# Nanobody substitutions against an HxlR family regulator

The target was a bacterial transcriptional regulator of the HxlR family.

Target sequence: MKTFLHEGICPIRDILSRLGDKWSLLVLTTLYSNGTMRFNDIQRSLGDISQRMLTVTLRSLEADGLVHREVYPEVPPRVEYRLTDSGGI

Starting nanobody, numbered sequentially along the chain: QVQLQESGGGLVQPGGSLRLSCAASGSLGSFIDMGWYRQDPGKGRELVALIIDGDFIRYAGSVKGRFTISRDNAKNTVYLEMSSLKPEDTAVYYCNADRFDSDGDEDVFWGQGTQVTVSS

Co-folded model of the target and the binder:
């Protein structure tokens, strides 16, 4: 977590909002513990999350800059998720 | 085979507006999410805006309040309305669509890109 002067009040509120979200916290901790993972690996690790909820969670974390989604230009494409520097806490 | 075609890019002055369109060759209902990424030369693609499952919308912080994503299922088209454009919005904008394959892995589709240039 960056210092207060660099983060401001809005970033702190955003972090607290995400910490209150069960699935966001669980995804972040899973990626922290396991490193880079594919969608199915994350879903199996969490157990009872639906495909829809995991999609919403991962893409929200990507939009917030906490998770990086890498699409490798293979055929078919390989998609992997990892924490950004900001998501590493 | 899914095809995505972007249009609506161009040159615009700072403070101006553009509307990007992305026409899909098939039904939008087959995708888990659709949206827009953008890319500067030599860098990776950055998420701009996303519609998840047809009704959950997410924006990158840098565009929130200025860009609006929407979809028209009858036209199989996704839109990005961009307003209050800044020079840092200059990029190639890519339409993106994802769905899950039979193994539960992601299938990812990209358009060819449309250039947006914001210069004074």
């Amino acid at each position: 977590m960056k210092t207060f002067l660099h983060e401001g009040i809005c970033p702190i509120r955003d972090i607290l909002s995400r910490l209150g979200d069960k699935w966001s916290l669980l995804v972040l901790t899973t990626l922290y513990s396991n490193g880079t993972m594919r969608f199915n690996d994350i879903q199996r690790s969490l157990g009872d999350i639906s495909q829809r909820m995991l999609t919403v969670t991962l893409r929200s974390l990507e939009a917030d800059g906490l998770v990086h989604r890498e699409v490798y230009p293979e055929v078919p494409p390989r998609v992997e998720y990892r924490l950004t520097d900001s998501g590493g806490i | 085979q899914v095809q995505l075609q972007e249009s609506g890019g161009g040159l615009v002055q700072p403070g101006g507006s553009l509307r990007l369109s992305c026409a899909a060759s098939g039904s939008l209902g087959s995708f888990i999410d659709m949206g827009w990424y953008r890319q500067d030369p030599g860098k990776g693609r950055e998420l701009v805006a996303l519609i998840i499952d047809g009704d959950f919308i997410r924006y990158a912080g840098s565009v929130k309040g200025r860009f609006t994503i929407s979809r028209d299922n009858a036209k199989n088209t996704v839109y990005l309305e961009m307003s209050s454009l800044k020079p840092e919005d200059t990029a190639v904008y890519y339409c993106n669509a994802d769905r899950f394959d039979s193994d539960g892995d992601e299938d990812v589709f990209w358009g060819q890109g449309t250039q947006v240039t914001v210069s004074s």

All structures and binding changes described here were predicted by computer, and none was measured in an experiment.

## F100S and D105G

The first design combined F100S and D105G in the binder's CDR3 and ranked lower than the starting nanobody, which served as the template. F100 had rested against target F39 and Q51, while D105 had formed a salt bridge with target R38 and a hydrogen bond with N40. The variant could not be placed reliably. Losing either the aromatic ring or the carboxylate could have been responsible.

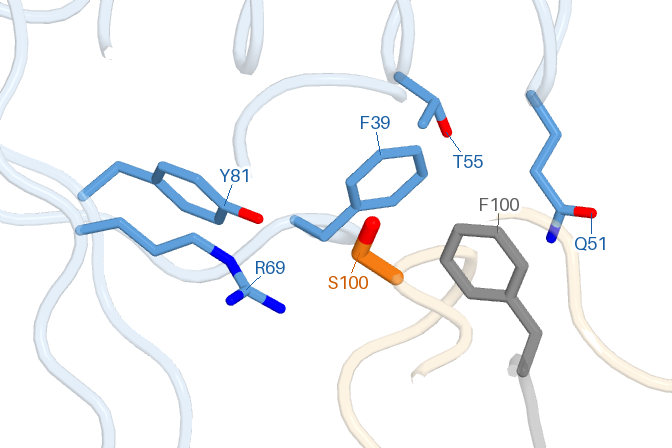
F100S laid onto the template's pose near target F39 and Q51, with the old side chain gray, the new one orange and target residues blue. Only one of the repeated predictions is pictured each time, with dashes for its possible hydrogen bonds; the description keeps to bonds found in a majority of the models.

## D53G and D105P

D53G with D105P was predicted to be very damaging. In the template, each aspartate had paired with a target arginine: D53 in CDR2 with R52, and D105 with R38. Neither glycine nor proline can supply that charge, and both alter backbone flexibility, but the modelled complex was too uncertain to show which effect mattered.

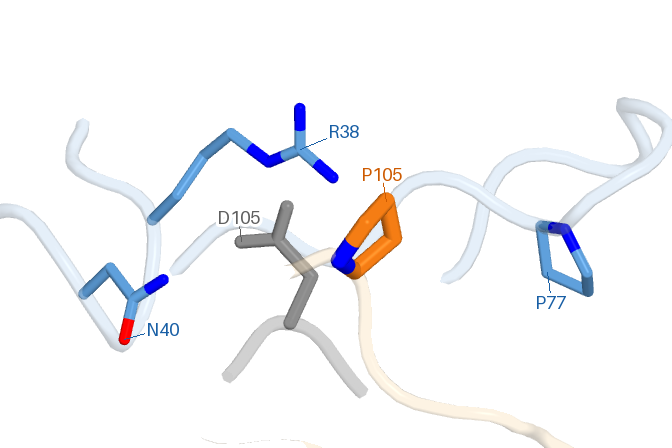
D105P overlaid on the template's pose beside target R38, N40 and P77.

## D53L and G104D

With D53L and G104D, the modelled interface deteriorated. L53 lay against target R52, T55 and V56 but gave up the salt bridge to R52. G104 had hydrogen-bonded to target N40 through its backbone, whereas D104 only grazed it, and neighbouring D105 lost its bonds to target R38 and N40. New backbone hydrogen bonds from binder F100 and D101 to target Q51 apparently did not compensate.

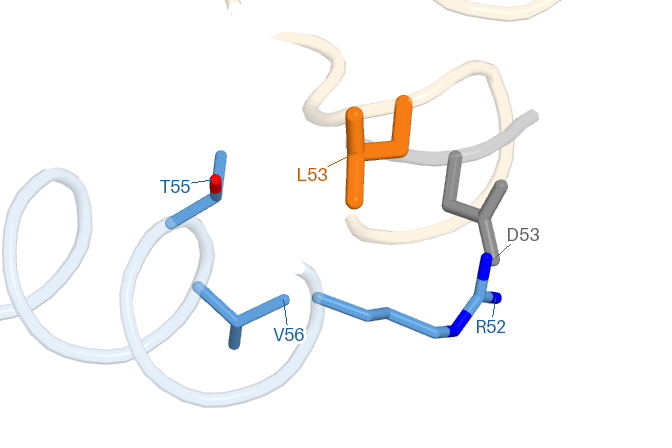
D53L with target R52, T55 and V56.

## R58Y and D105T

The design carrying R58Y and D105T ranked lower. Y58 in CDR2 leaned on target S60 and A63 without arginine's hydrogen bond to S60. The short, neutral T105 hardly reached target R38 and N40, which aspartate had bonded to. Binder Y37 also lost its hydrogen bond to target R59, so the cost may have been spread over several polar contacts.

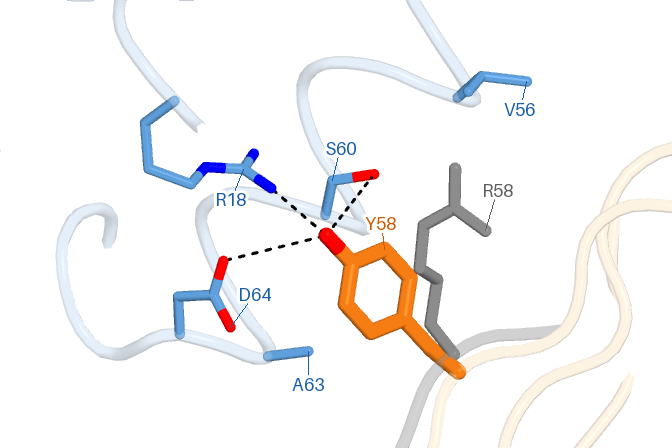
R58Y near target V56, S60, A63 and D64.

## L50E and V108M

L50E and V108M together were predicted to be severely harmful. Binder L50 had lain against target R59, and V108 against target V71 and P77. No dependable binding arrangement emerged for the variant. Glutamate near an arginine may look attractive, but an arginine's hydrocarbon stem can also suit a nonpolar partner. The longer methionine might equally have fitted poorly.

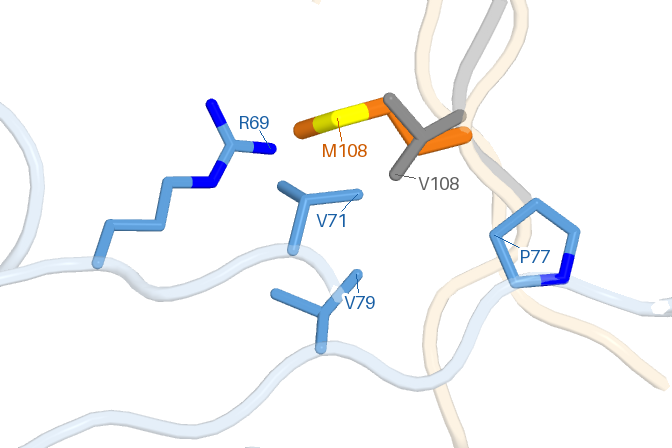
V108M among target R69, V71, P77 and V79.

## F56Y and F100I

Introducing F56Y and F100I lowered the ranking. Binder residue 56 switched its contact from target R52 to V56, while I100 kept phenylalanine's partners, target F39 and Q51. Further along CDR3, G104 and D105 lost their hydrogen bonds to target N40. This suggested that substitutions can preserve local packing and still disturb a loop elsewhere.

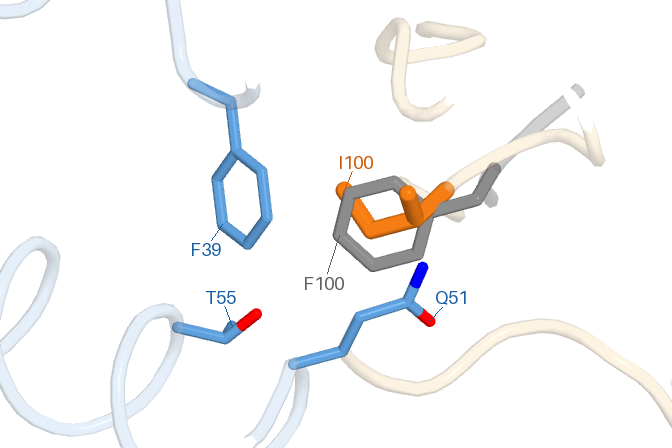
F100I beside target F39, Q51 and T55.

## L50Q and F100L

The modelled interface deteriorated under L50Q and F100L. L100 still met target F39 and Q51, but the polar Q50 kept little of leucine's contact with target R59. In the binder framework, Y37 lost its hydrogen bonds to target R59 and E62, although I52 gained contact with target T55. Leucine at 50 may have helped organize this patch, but it was never changed alone.

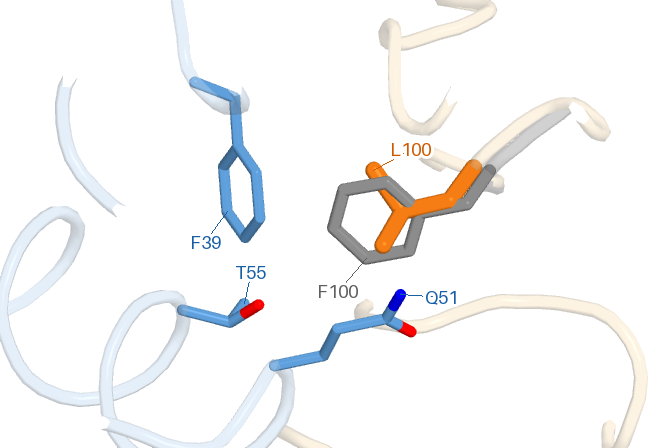
F100L with target F39, Q51 and T55.

## G104V and D105Y

G104V plus D105Y ranked far below the template. These adjacent binder residues had both hydrogen-bonded to target N40, and D105 had also paired with target R38. The prediction left the new contacts uncertain. Bulky, uncharged side chains plausibly suited this polar patch poorly, and valine restricts the backbone much more than glycine does.

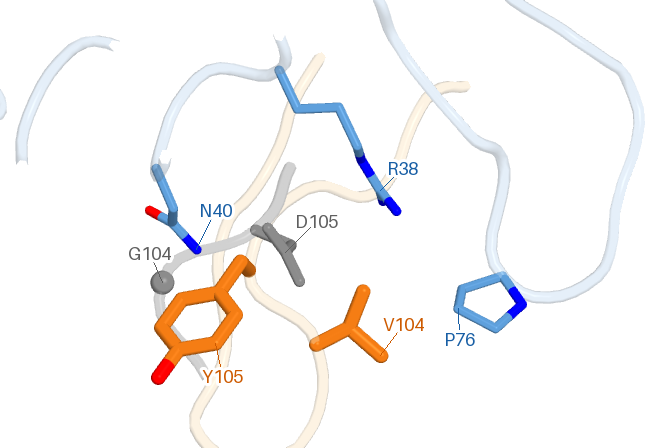
G104V and D105Y near target R38, N40 and P76.

## D53R and D105P

Pairing D53R with D105P was predicted to be harmful. R53 stayed against target R52 and hydrogen-bonded to T55, but the charge reversal removed the salt bridge. P105 made only glancing contact with target N40, and binder D33 lost its salt bridge to target R59. The drop was smaller than with D53G and D105P, perhaps because arginine offered contacts that glycine could not.

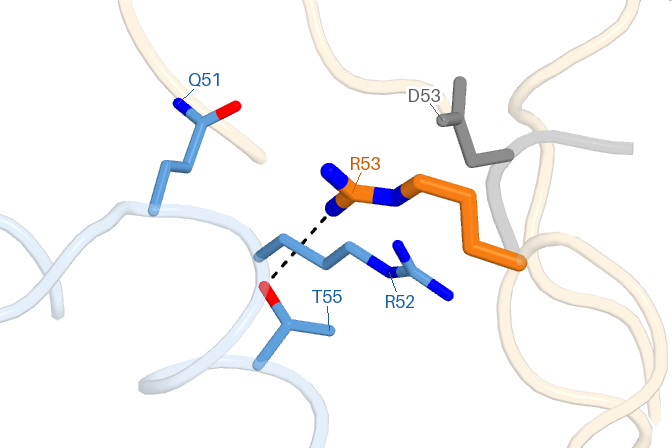
D53R beside target Q51, R52 and T55.

## D105T and V108K

A design with D105T and V108K ranked lower. Its position on the target was unreliable, leaving only the old contacts as a guide. Threonine removed the charge facing target R38. Lysine introduced a positive charge where valine had met the nonpolar target residues V71 and P77, with R69 nearby, so either substitution could have been a mismatch.

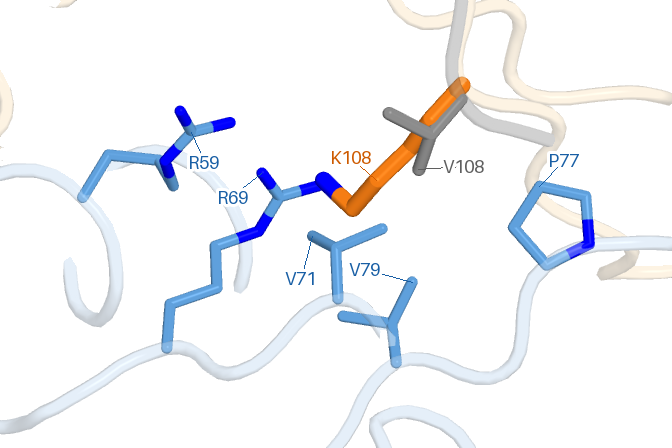
V108K overlaid on the template's pose near target R69, V71 and P77.

## D98S and V108W

D98S and V108W were predicted to be damaging as a pair. D98 in CDR3 had formed salt bridges with target R59 and R69, which serine cannot make. Tryptophan, meanwhile, may have been too large for valine's place against target V71 and P77. Without a trustworthy model of the complex, neither explanation could be confirmed.

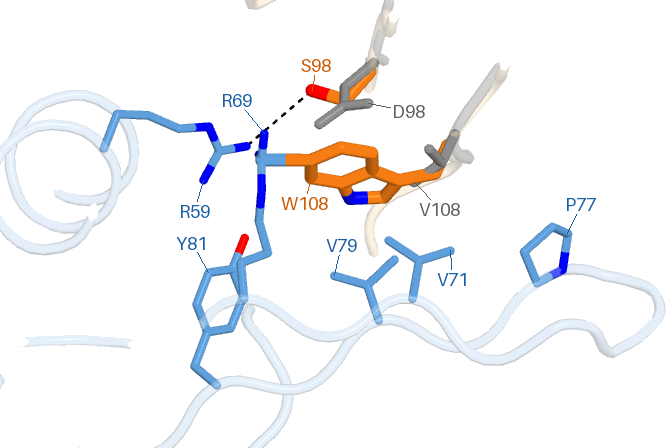
V108W and D98S with target R59, R69, V71 and P77.

## D33L and D55N

D33L with D55N was predicted to be tolerated, ranking about level with the template, which was kept. In CDR1, L33 replaced a salt bridge to target R59 with packing against the same residue. In CDR2, N55 only brushed target R52, which aspartate had paired with. Binder I52, D53 and F56 also lost some packing against these arginines. The original salt bridges seemed dispensable, at least in this combination.

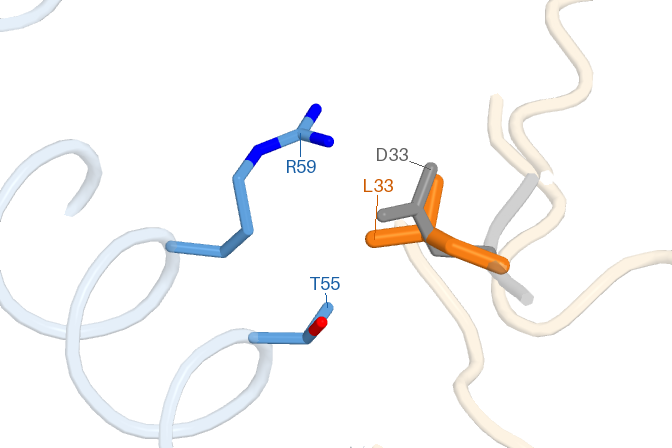
D33L next to target T55 and R59.

## D98F and G104E

The ranking fell with D98F and G104E. Phenylalanine removed the charge that had paired with target R59 and R69, and glutamate added a side chain where glycine's backbone had bonded to target N40. The new contacts could not be established, though crowding at either site was plausible.

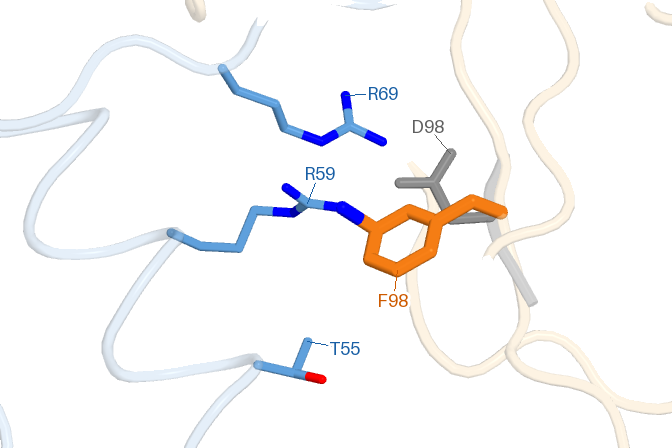
D98F near target T55, R59 and R69.

## G104S and E106D

G104S and E106D were predicted to be highly damaging. Binder E106 had nestled against target F39, V79 and Y81, forming a salt bridge with R69 and a hydrogen bond with Y81. The variant had no convincing placement. Aspartate keeps the charge but is one carbon shorter and may have fallen short of those partners, while serine could have disturbed the backbone contact with target N40.

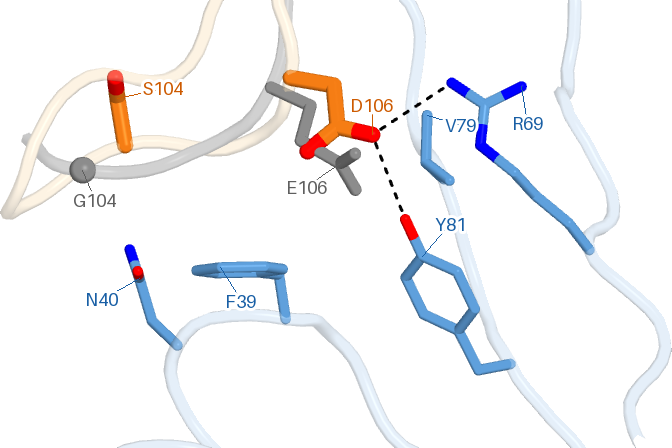
E106D and G104S among target F39, N40, R69, V79 and Y81.

## R58S and D98G

R58S with D98G ranked higher, and this design became the template. S58 lost arginine's hydrogen bond to target S60 and only skimmed R59, S60 and A63. G98 gave up the salt bridges to target R59 and R69 and made no consistent contact. Elsewhere, binder I52 gained contact with target T55, and binder F56 lost contact with target R52.

These contacts did not explain the gain. Removing a positive charge near target R59 or freeing the base of CDR3 might have helped, but neither substitution was tested alone.

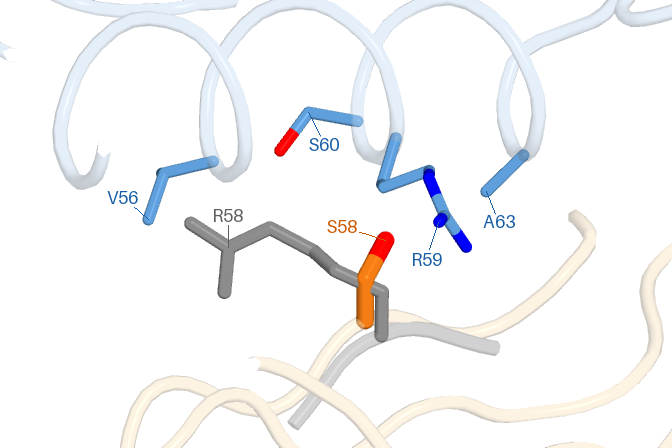
R58S with target V56, R59, S60 and A63.

## S58L and D105E

Adding S58L and D105E to the new template was predicted to be advantageous, and both were kept. L58 settled against target R59 and S60, which serine had scarcely reached. In this template D105 had held only its hydrogen bond to target N40, whereas E105 made that bond and a salt bridge to target R38. Better nonpolar packing and a longer reach for the acid could both have contributed.

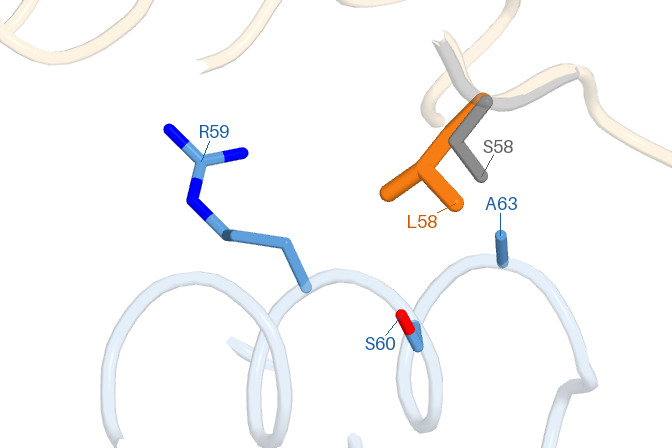
S58L near target R59, S60 and A63, with the previous binder laid onto the new pose.

## The final design: R58L, D98G and D105E

The last design was the best overall. It ranked far higher than the starting nanobody, and its interface was predicted with moderate confidence.

Final sequence: QVQLQESGGGLVQPGGSLRLSCAASGSLGSFIDMGWYRQDPGKGRELVALIIDGDFILYAGSVKGRFTISRDNAKNTVYLEMSSLKPEDTAVYYCNAGRFDSDGEEDVFWGQGTQVTVSS

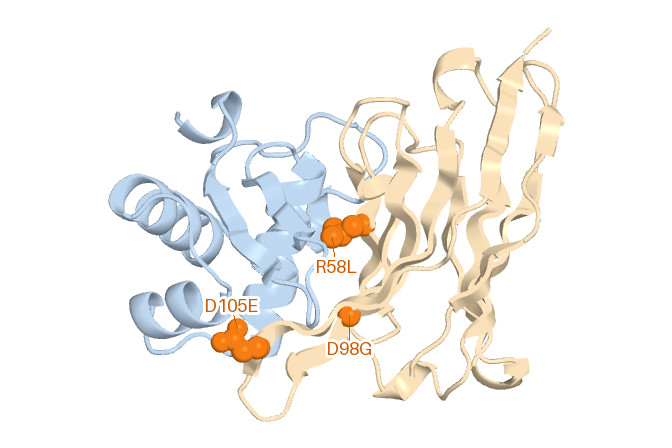
The whole final complex, with the target pale blue, the binder pale orange and the side chains that differ from the start as orange spheres.

## What this target wants from a binder

The predictions favored a CDR3 that combined acids with nonpolar packing. G104 offered its backbone to target N40, an acid at 105 faced target R38 and N40, and E106 reached target R69 and Y81. On either side, F100 covered target F39 and Q51, and the compact V108 met target V71 and P77.

Along the target's helical stretch from R52 to A63, the favored binder surface was largely hydrophobic, built from L47, L50, I52, F56 and L58. Binder D53 added a salt bridge to target R52, and binder Y37 hydrogen-bonded to target R59, E62 and R69. Not every acid facing an arginine was needed: those at 33 and 55 were replaceable together, and the best design had glycine at 98.

Because substitutions came in pairs, rules for single positions remained inferences. On that footing, the predictions favored keeping negative charge at binder positions 53 and 105, and avoiding polar residues at 50, smaller side chains at 100, any side chain at 104, a shorter acid at 106, and large or charged residues at 108.